The binder covers a largely helical surface near the C-terminus of its target, a helix-turn-helix domain protein from Alphaproteobacteria. Aromatic and aliphatic side chains form the middle of this surface, and charged ones line its edges.

Target sequence: MARTPVGFAGPNPEAVRLGKRLKDAREYVGITQEEAANHLKVRRSAISEMEAGKRGVGALEMKSLAVLYERPTSWFTGESEQLHVPEDVAFLARTVSDLSENDRGELASFAEFLRSRSKVNKNG

Starting binder, a 66-residue miniprotein: SIMAAMTPEQRRHLRRSAARLGITPAEAIGLMLEYRRRNGLIPDSPEEERRLVKIQLAAIPLVALQ

Predicted starting complex, target first:
Amino acid sequence: MARTPVGFAGPNPEAVRLGKRLKDAREYVGITQEEAANHLKVRRSAISEMEAGKRGVGALEMKSLAVLYERPTSWFTGESEQLHVPEDVAFLARTVSDLSENDRGELASFAEFLRSRSKVNKNG
Amino acid sequence: SIMAAMTPEQRRHLRRSAARLGITPAEAIGLMLEYRRRNGLIPDSPEEERRLVKIQLAAIPLVALQ
Repeated sequence: MARTPVGFAGPNPEAVRLGKRLKDAREYVGITQEEAANHLKVRRSAISEMEAGKRGVGALEMKSLAVLYERPTSWFTGESEQLHVPEDVAFLARTVSDLSENDRGELASFAEFLRSRSKVNKNG
Repeated sequence: SIMAAMTPEQRRHLRRSAARLGITPAEAIGLMLEYRRRNGLIPDSPEEERRLVKIQLAAIPLVALQ
């Protein structure tokens, strides 16, 4: 049984879920906790506590983070899994649908260039 | 500049995709420009710049999702 006191303002399942989504969004856009904290004009620990579900996120804070992380607030509340199809998948689908065969070739060539750089960094 | 040719959605996408690759957006732009230089893909117009941006930005999530 968890040791978290019942009835105190400790994390609950919804707060933990929101916090995880905030962390995922922040990491996805490549922003540190300190950068997010600077945007909200709070200490870095406040971001850490929000992401752990230990601190509530006010409506204005949510709106500010939604703008910073470039996601609607509904994404963070997790209406359903189908409501937050990964945006990079949607972006890819829209972009690829309009590409000519030649442009798809350039896409593939650049993708391979990127893979070679990533593998070199990791495998030396 | 290559950033000036990007829409707000494309800039968001660049940030997201670069993070998945473990690099900064500036590093991602550097790779886009290096590839262009190596392959002679020098845009002659703002329209060509937008086309190249569209193509290159699509490649990043393709790699990141693997």

The binder's first helix meets target D88, F91 and R94, its second covers F110 and F113, and its third runs across L92, T95, L107 and A111. All structures here are models, and every effect on binding is a computed estimate, untested by experiment. Each variant is made from, and compared with, the best design so far, called the template.

## Variant 1: position 19

A19->R scores level with the template. Neither side chain makes a steady target contact from this first-helix position. Binder A58 gains contact with target L107, without evident benefit.

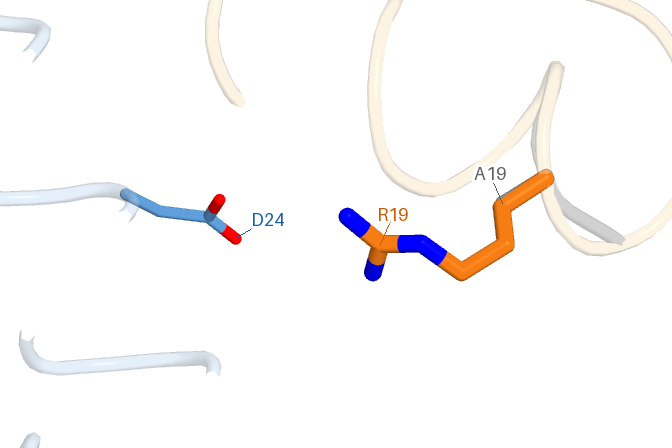
A19->R near target D24, with the old side chain gray, the new one orange and the target blue. Only one of the repeated predictions is pictured each time, with dashes for its possible hydrogen bonds; some don't hold up in repeat predictions, and the text doesn't count them.

## Variant 2: position 56

Q56->F gives a poorer predicted binder. The third-helix glutamine rests against target F110, whereas the variant cannot be placed reliably. A bulky, wholly nonpolar ring may fit badly here, even beside an aromatic partner.

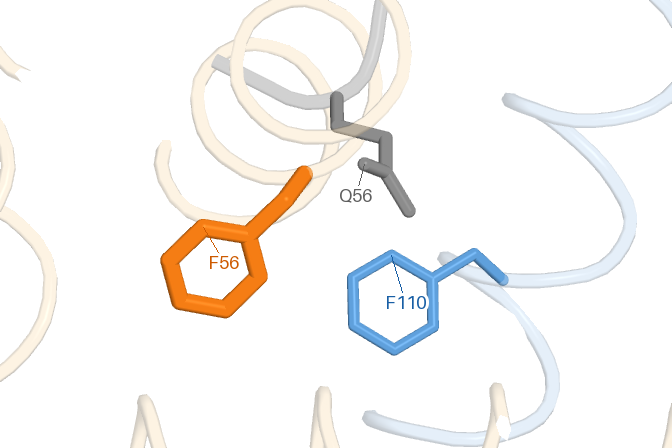
Q56->F beside target F110.

## Variant 3: positions 16, 38, 57 and 58

With R16->D, R38->P, L57->I and A58->R, the modelled interface deteriorates sharply. In the template, R38 lies against target F113 and A58 against T95, while R16 and L57 only graze the target. No dependable binding mode remains. Proline could disrupt the second helix and arginine could crowd position 58, but neither is tested alone.

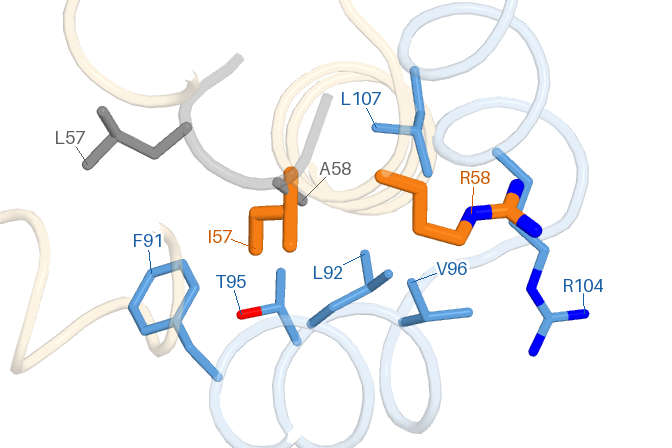
A58->R and L57->I, overlaid on the template's pose, with target F91, L92, T95 and L107.

## Variant 4: alanine at 20

R20->A leaves predicted binding about the same. The first helix loses a salt bridge to target D88, and alanine merely brushes target Y28, suggesting that this charge pair is dispensable.

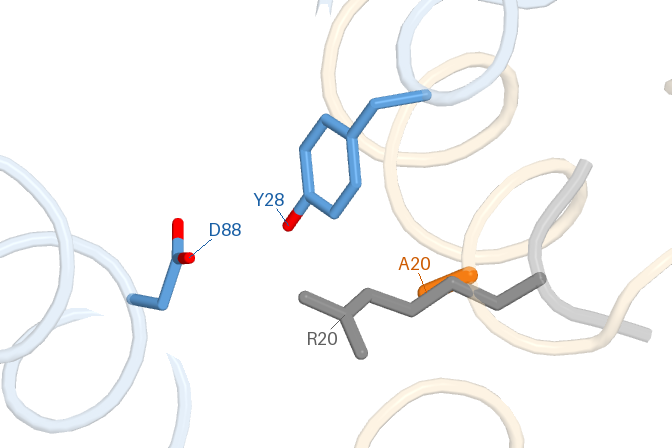
R20->A with target Y28 and D88.

## Variant 5: histidine at 20

R20->H also scores on a par with the template. Histidine gives up the bridge to target D88 and finds no steady partner, supporting the same inference. The template keeps R20.

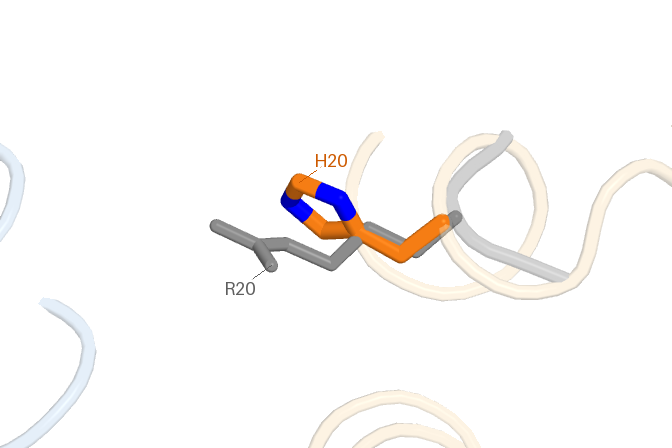
R20->H, with no target residue close enough to draw.

## Variant 6: position 54

After K54->N, the modelled interface is neither better nor worse. The third-helix lysine leans on target T95, which the shorter asparagine scarcely reaches, so this contact appears to contribute little.

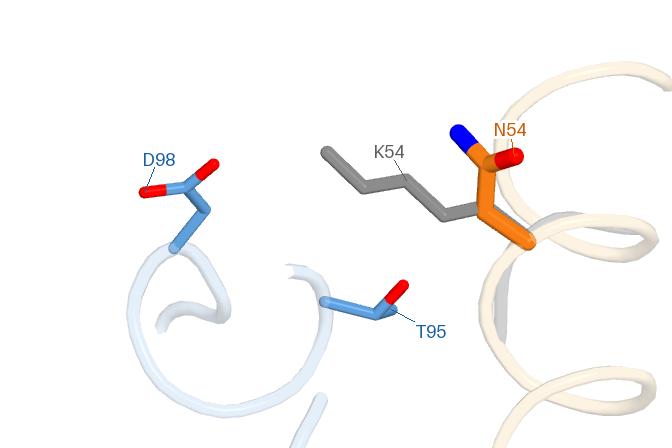
K54->N near target T95 and D98.

## Variant 7: position 57

L57->M yields a better predicted binder and becomes the template. Both side chains only skim target F91, but contacts appear elsewhere: binder R16 forms a salt bridge with target D88, and binder K54 and A58 meet target L99 and L107, respectively. The flexible methionine may let the helices settle differently against the surface.

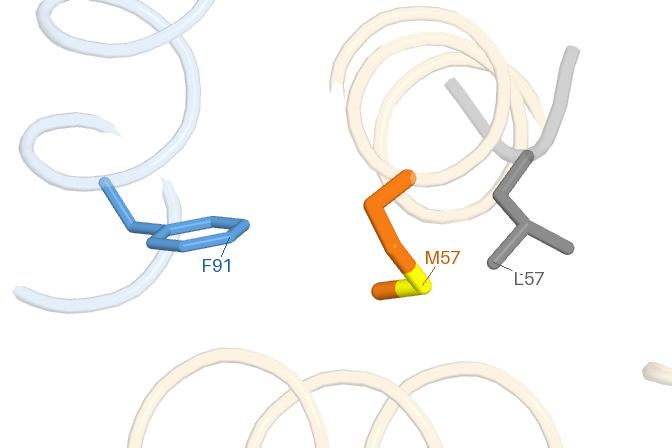
L57->M beside target F91.

## Variant 8: positions 9, 13, 20 and 35

The combination of E9->T, H13->F, R20->V and Y35->M scores far below the template. Beforehand, binder E9 pairs with target R94, H13 hydrogen-bonds to target D88, R20 grazes target Q82, and Y35 covers target S109, F110 and F113. The variant's placement is uncertain. Losing polar partnerships and an aromatic ring together is a plausible cause, though the contributions cannot be separated.

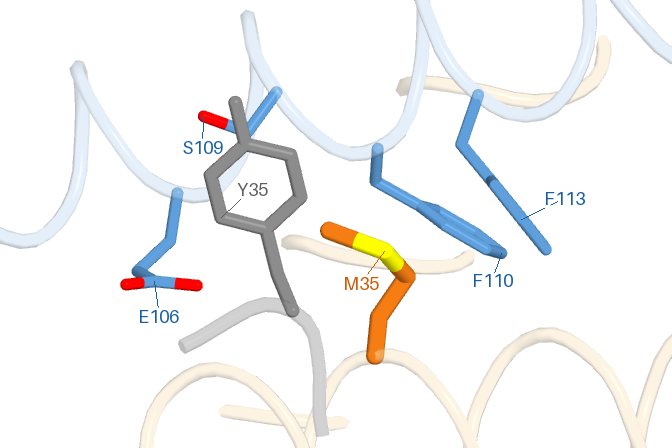
Y35->M among target E106, S109, F110 and F113.

## Variant 9: position 62

L62->R makes a much poorer predicted binder. The third-helix leucine sits against target L92, and with arginine the model finds no convincing arrangement. This particular template may struggle to accommodate a long, charged side chain there, but no new contacts are available to confirm that.

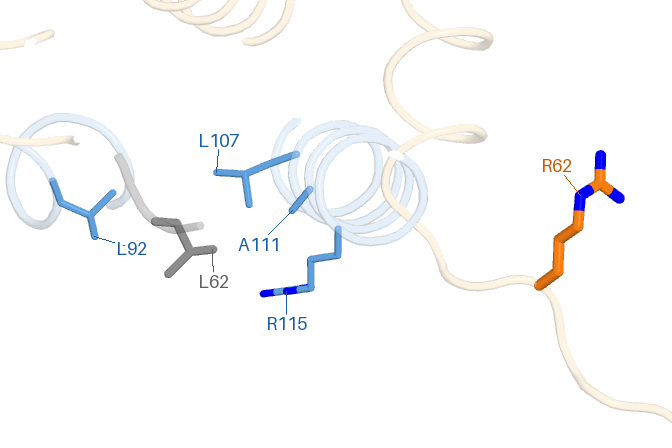
L62->R, overlaid on the template's pose, with target L92, L107, A111 and R115.

## Variant 10: glutamate at 56

With Q56->E, the modelled interface improves, and the mutation is carried forward. Glutamate has nearly the shape of glutamine and lies against target F110 just as it did. The contacts do not explain the gain.

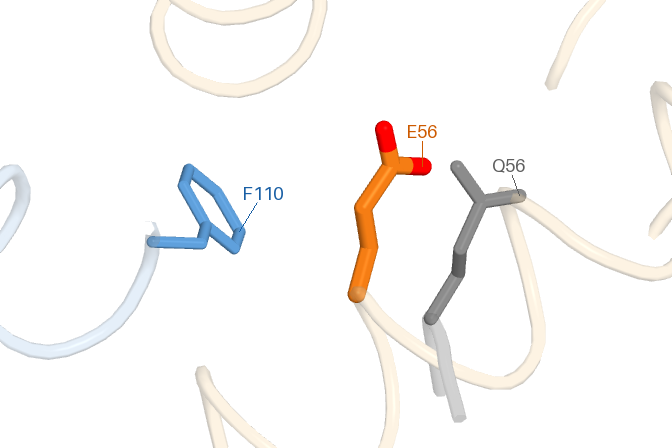
Q56->E beside target F110.

## Variant 11: positions 13, 56, 60 and 61

Together, H13->V, E56->H, I60->E and P61->Y score below the template. Binder V13 still touches target F91 but loses histidine's hydrogen bond to D88. New hydrogen bonds join H56 to target E106 and Y61 to target D88, while E60 puts a charge against the nonpolar target residues F110 and L114.

Elsewhere, binder R16 and R20 lose their salt bridges and K54 leaves target L99. Binder M3 and R11 reach target Y28, and R15 approaches the like charge of target R71. The lost pairings and poorly placed charges may outweigh the added contacts.

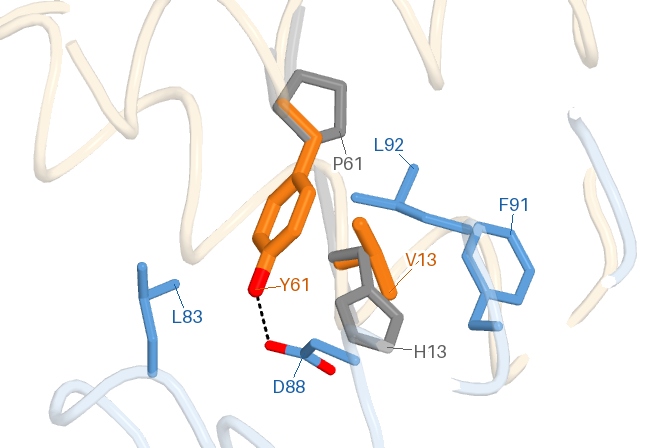
H13->V and P61->Y with target L83, D88, F91 and L92.

## Variant 12: positions 19, 23, 35 and 57

A19->E, I23->V, Y35->H and M57->L produce a far poorer predicted binder. Position 19 loses its backbone hydrogen bond to target R21 and its contact with target E81. Position 23 still lacks a steady partner, and L57 grazes target F91. H35 retains tyrosine's contacts with target S109, F110 and F113 and hydrogen-bonds to S109.

Binder K54 gains target T95, but E9 slips off target F91, and H13 loses its contact with target E87 and its hydrogen bond to D88. A loosened first helix may contribute, although no single mutation can be blamed.

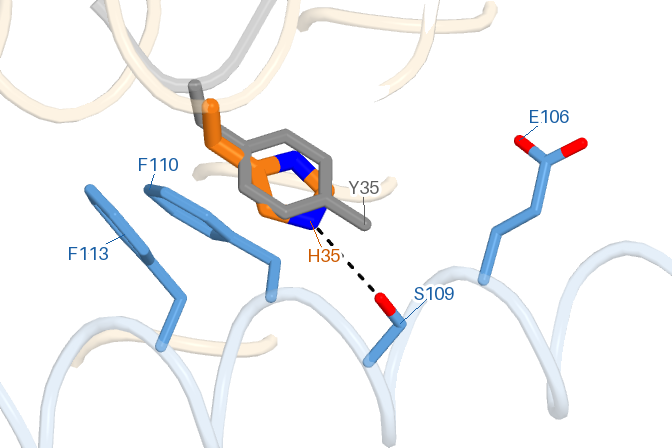
Y35->H among target E106, S109, F110 and F113.

## Variant 13: position 35

Y35->V scores far below the template. The second-helix tyrosine spans target S109, F110 and F113, and with valine the binder has no reliable placement. A short, branched side chain probably cannot cover this aromatic patch, and valine also favors helices less.

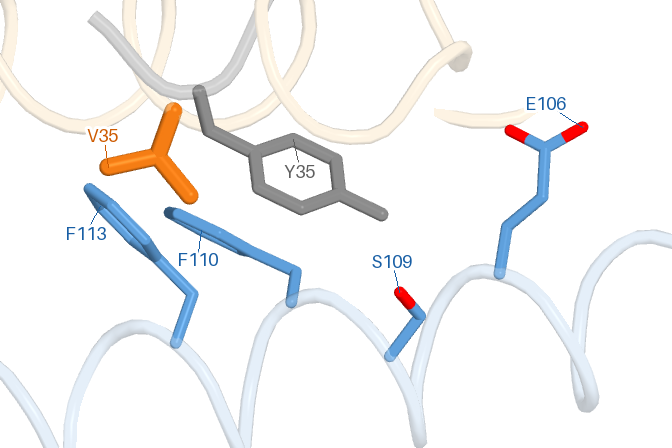
Y35->V, overlaid on the template's pose, with target E106, S109, F110 and F113.

## Variant 14: positions 35, 54, 56 and 59

Under Y35->W, K54->S, E56->V and A59->S, the modelled interface deteriorates greatly. Template residues Y35, E56 and A59 all touch target F110, and K54 touches target L99. The new complex is too uncertain to interpret. Reshaping so much around F110 may spoil the fit, but tryptophan's own effect is unknown.

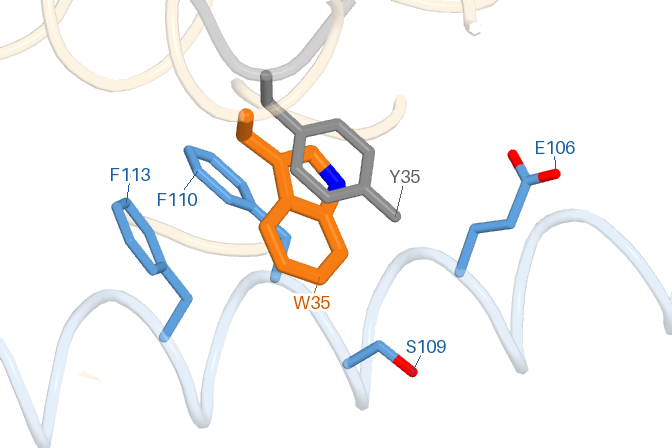
Y35->W among target E106, S109, F110 and F113.

## Variant 15: positions 14, 56, 61 and 62

The combination of L14->F, E56->Q, P61->I and L62->R scores above the template and replaces it. Position 14 makes no steady target contact before or after, and Q56 stays against target F110. Where proline touched target F91, I61 reaches both F91 and L92. R62 keeps the contact with target L92 despite the nearby positive charge of target R115, and binder K54 gains target T95.

Isoleucine may supply broader nonpolar contact and a more regular helix, though its effect is not isolated. L62->R was very harmful alone in an earlier template, so its effect seems to depend on the surrounding sequence.

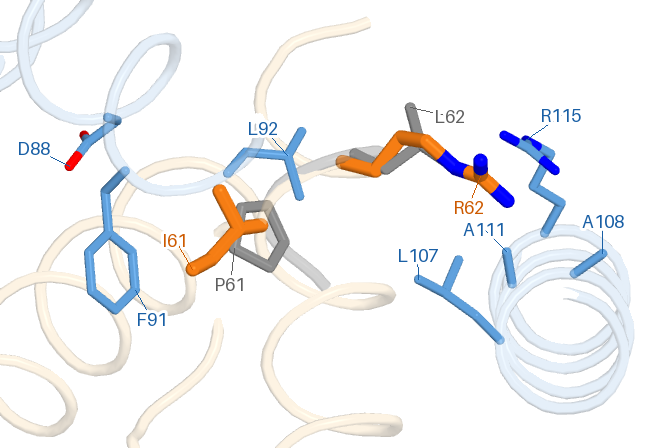
L62->R and P61->I with target D88, F91, L92, A111 and R115.

## Variant 16: positions 35, 48, 57 and 62

Y35->F, E48->D, M57->L and R62->L give a comparable predicted binder, and the template stands. F35 covers target S109, F110 and F113 as tyrosine does, suggesting that the ring matters more than its hydroxyl. Binder L57 and L62 preserve contact with target F91 and L92, and position 48 has no steady partner. Removing the charge near target R115 brings no net gain in this combination.

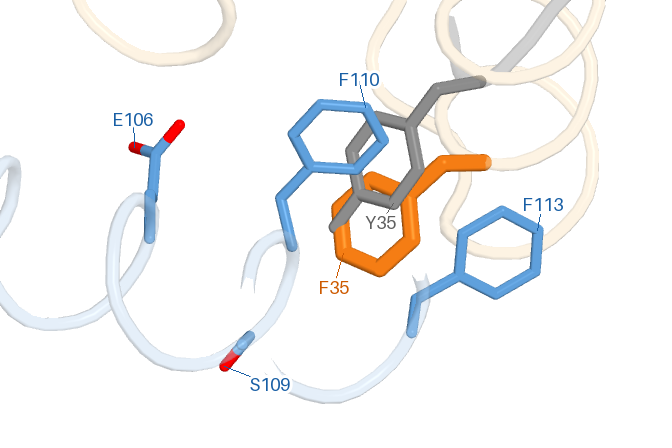
Y35->F among target E106, S109, F110 and F113.

## Variant 17: position 2

I2->M scores about even with the template and is not retained. Neither residue engages the target steadily from the binder's N-terminal loop.

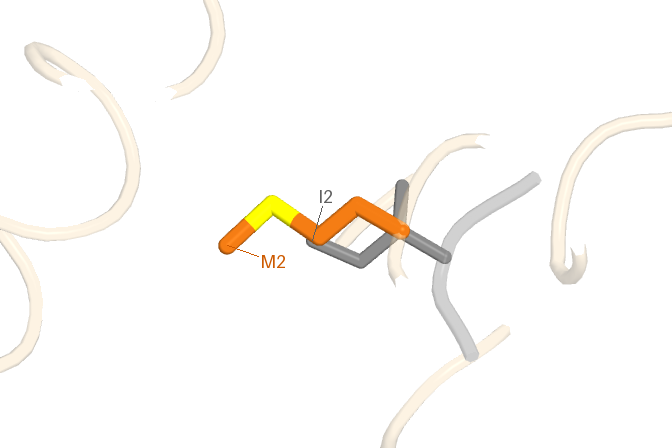
I2->M, with no target residue close enough to draw.

## Variant 18: position 23

I23->L leaves the modelled interface essentially unchanged, so the template keeps isoleucine. This position, in the loop after the first helix, has no lasting target contact with either side chain.

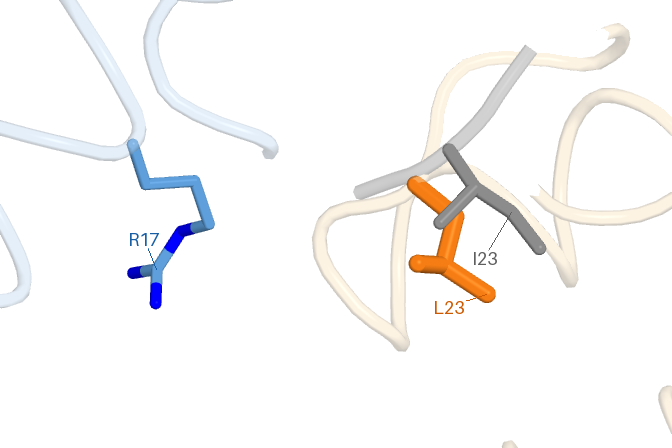
I23->L near target R17.

## What the target favors

The best design is variant 15, a far better predicted binder than the starting sequence. It carries L14->F, L57->M, P61->I and L62->R, with position 56 back at glutamine.

Final binder: SIMAAMTPEQRRHFRRSAARLGITPAEAIGLMLEYRRRNGLIPDSPEEERRLVKIQMAAIIRVALQ

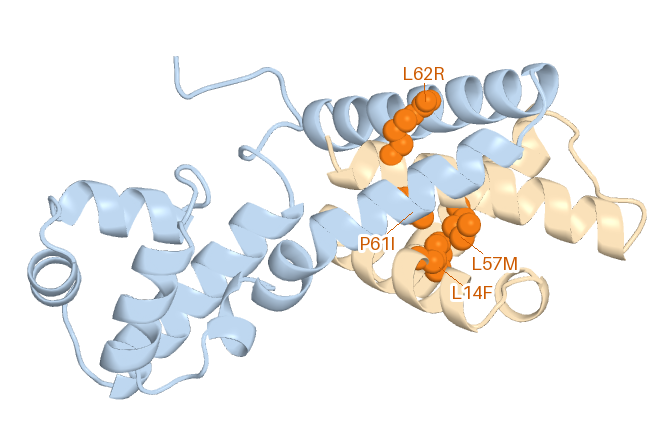
The final complex, with the target pale blue, the binder pale orange and side chains that differ from the start as orange spheres.

The predictions favor a binder that covers both aromatic regions of this surface. Around target F110, F113 and L114, the interface rests on binder L31, M32, Y35, A59, I60 and V63. Position 35 does best with tyrosine or, apparently, phenylalanine, while nearby position 56 suits glutamate or glutamine. Over target F91 and L92, the favored design places nonpolar M57 and I61, with small A58 against target L107.

At the edge, the models favor complementary polar groups: binder E9 with target R94, H13 and R16 with target E87 and D88, E34 with target R117, and R51 with target D103. These pairings are not tested individually, and not every contact is needed, since single substitutions at binder positions 20 and 54 make little difference.

The clearest things to avoid in the binder are valine at 35 and phenylalanine at 56. Combined mutations also argue, less directly, against proline at 38, charge at 58 or 60, and loss of the polar contacts of H13. At position 62, leucine is the safer predicted choice, because arginine is tolerated only alongside other changes.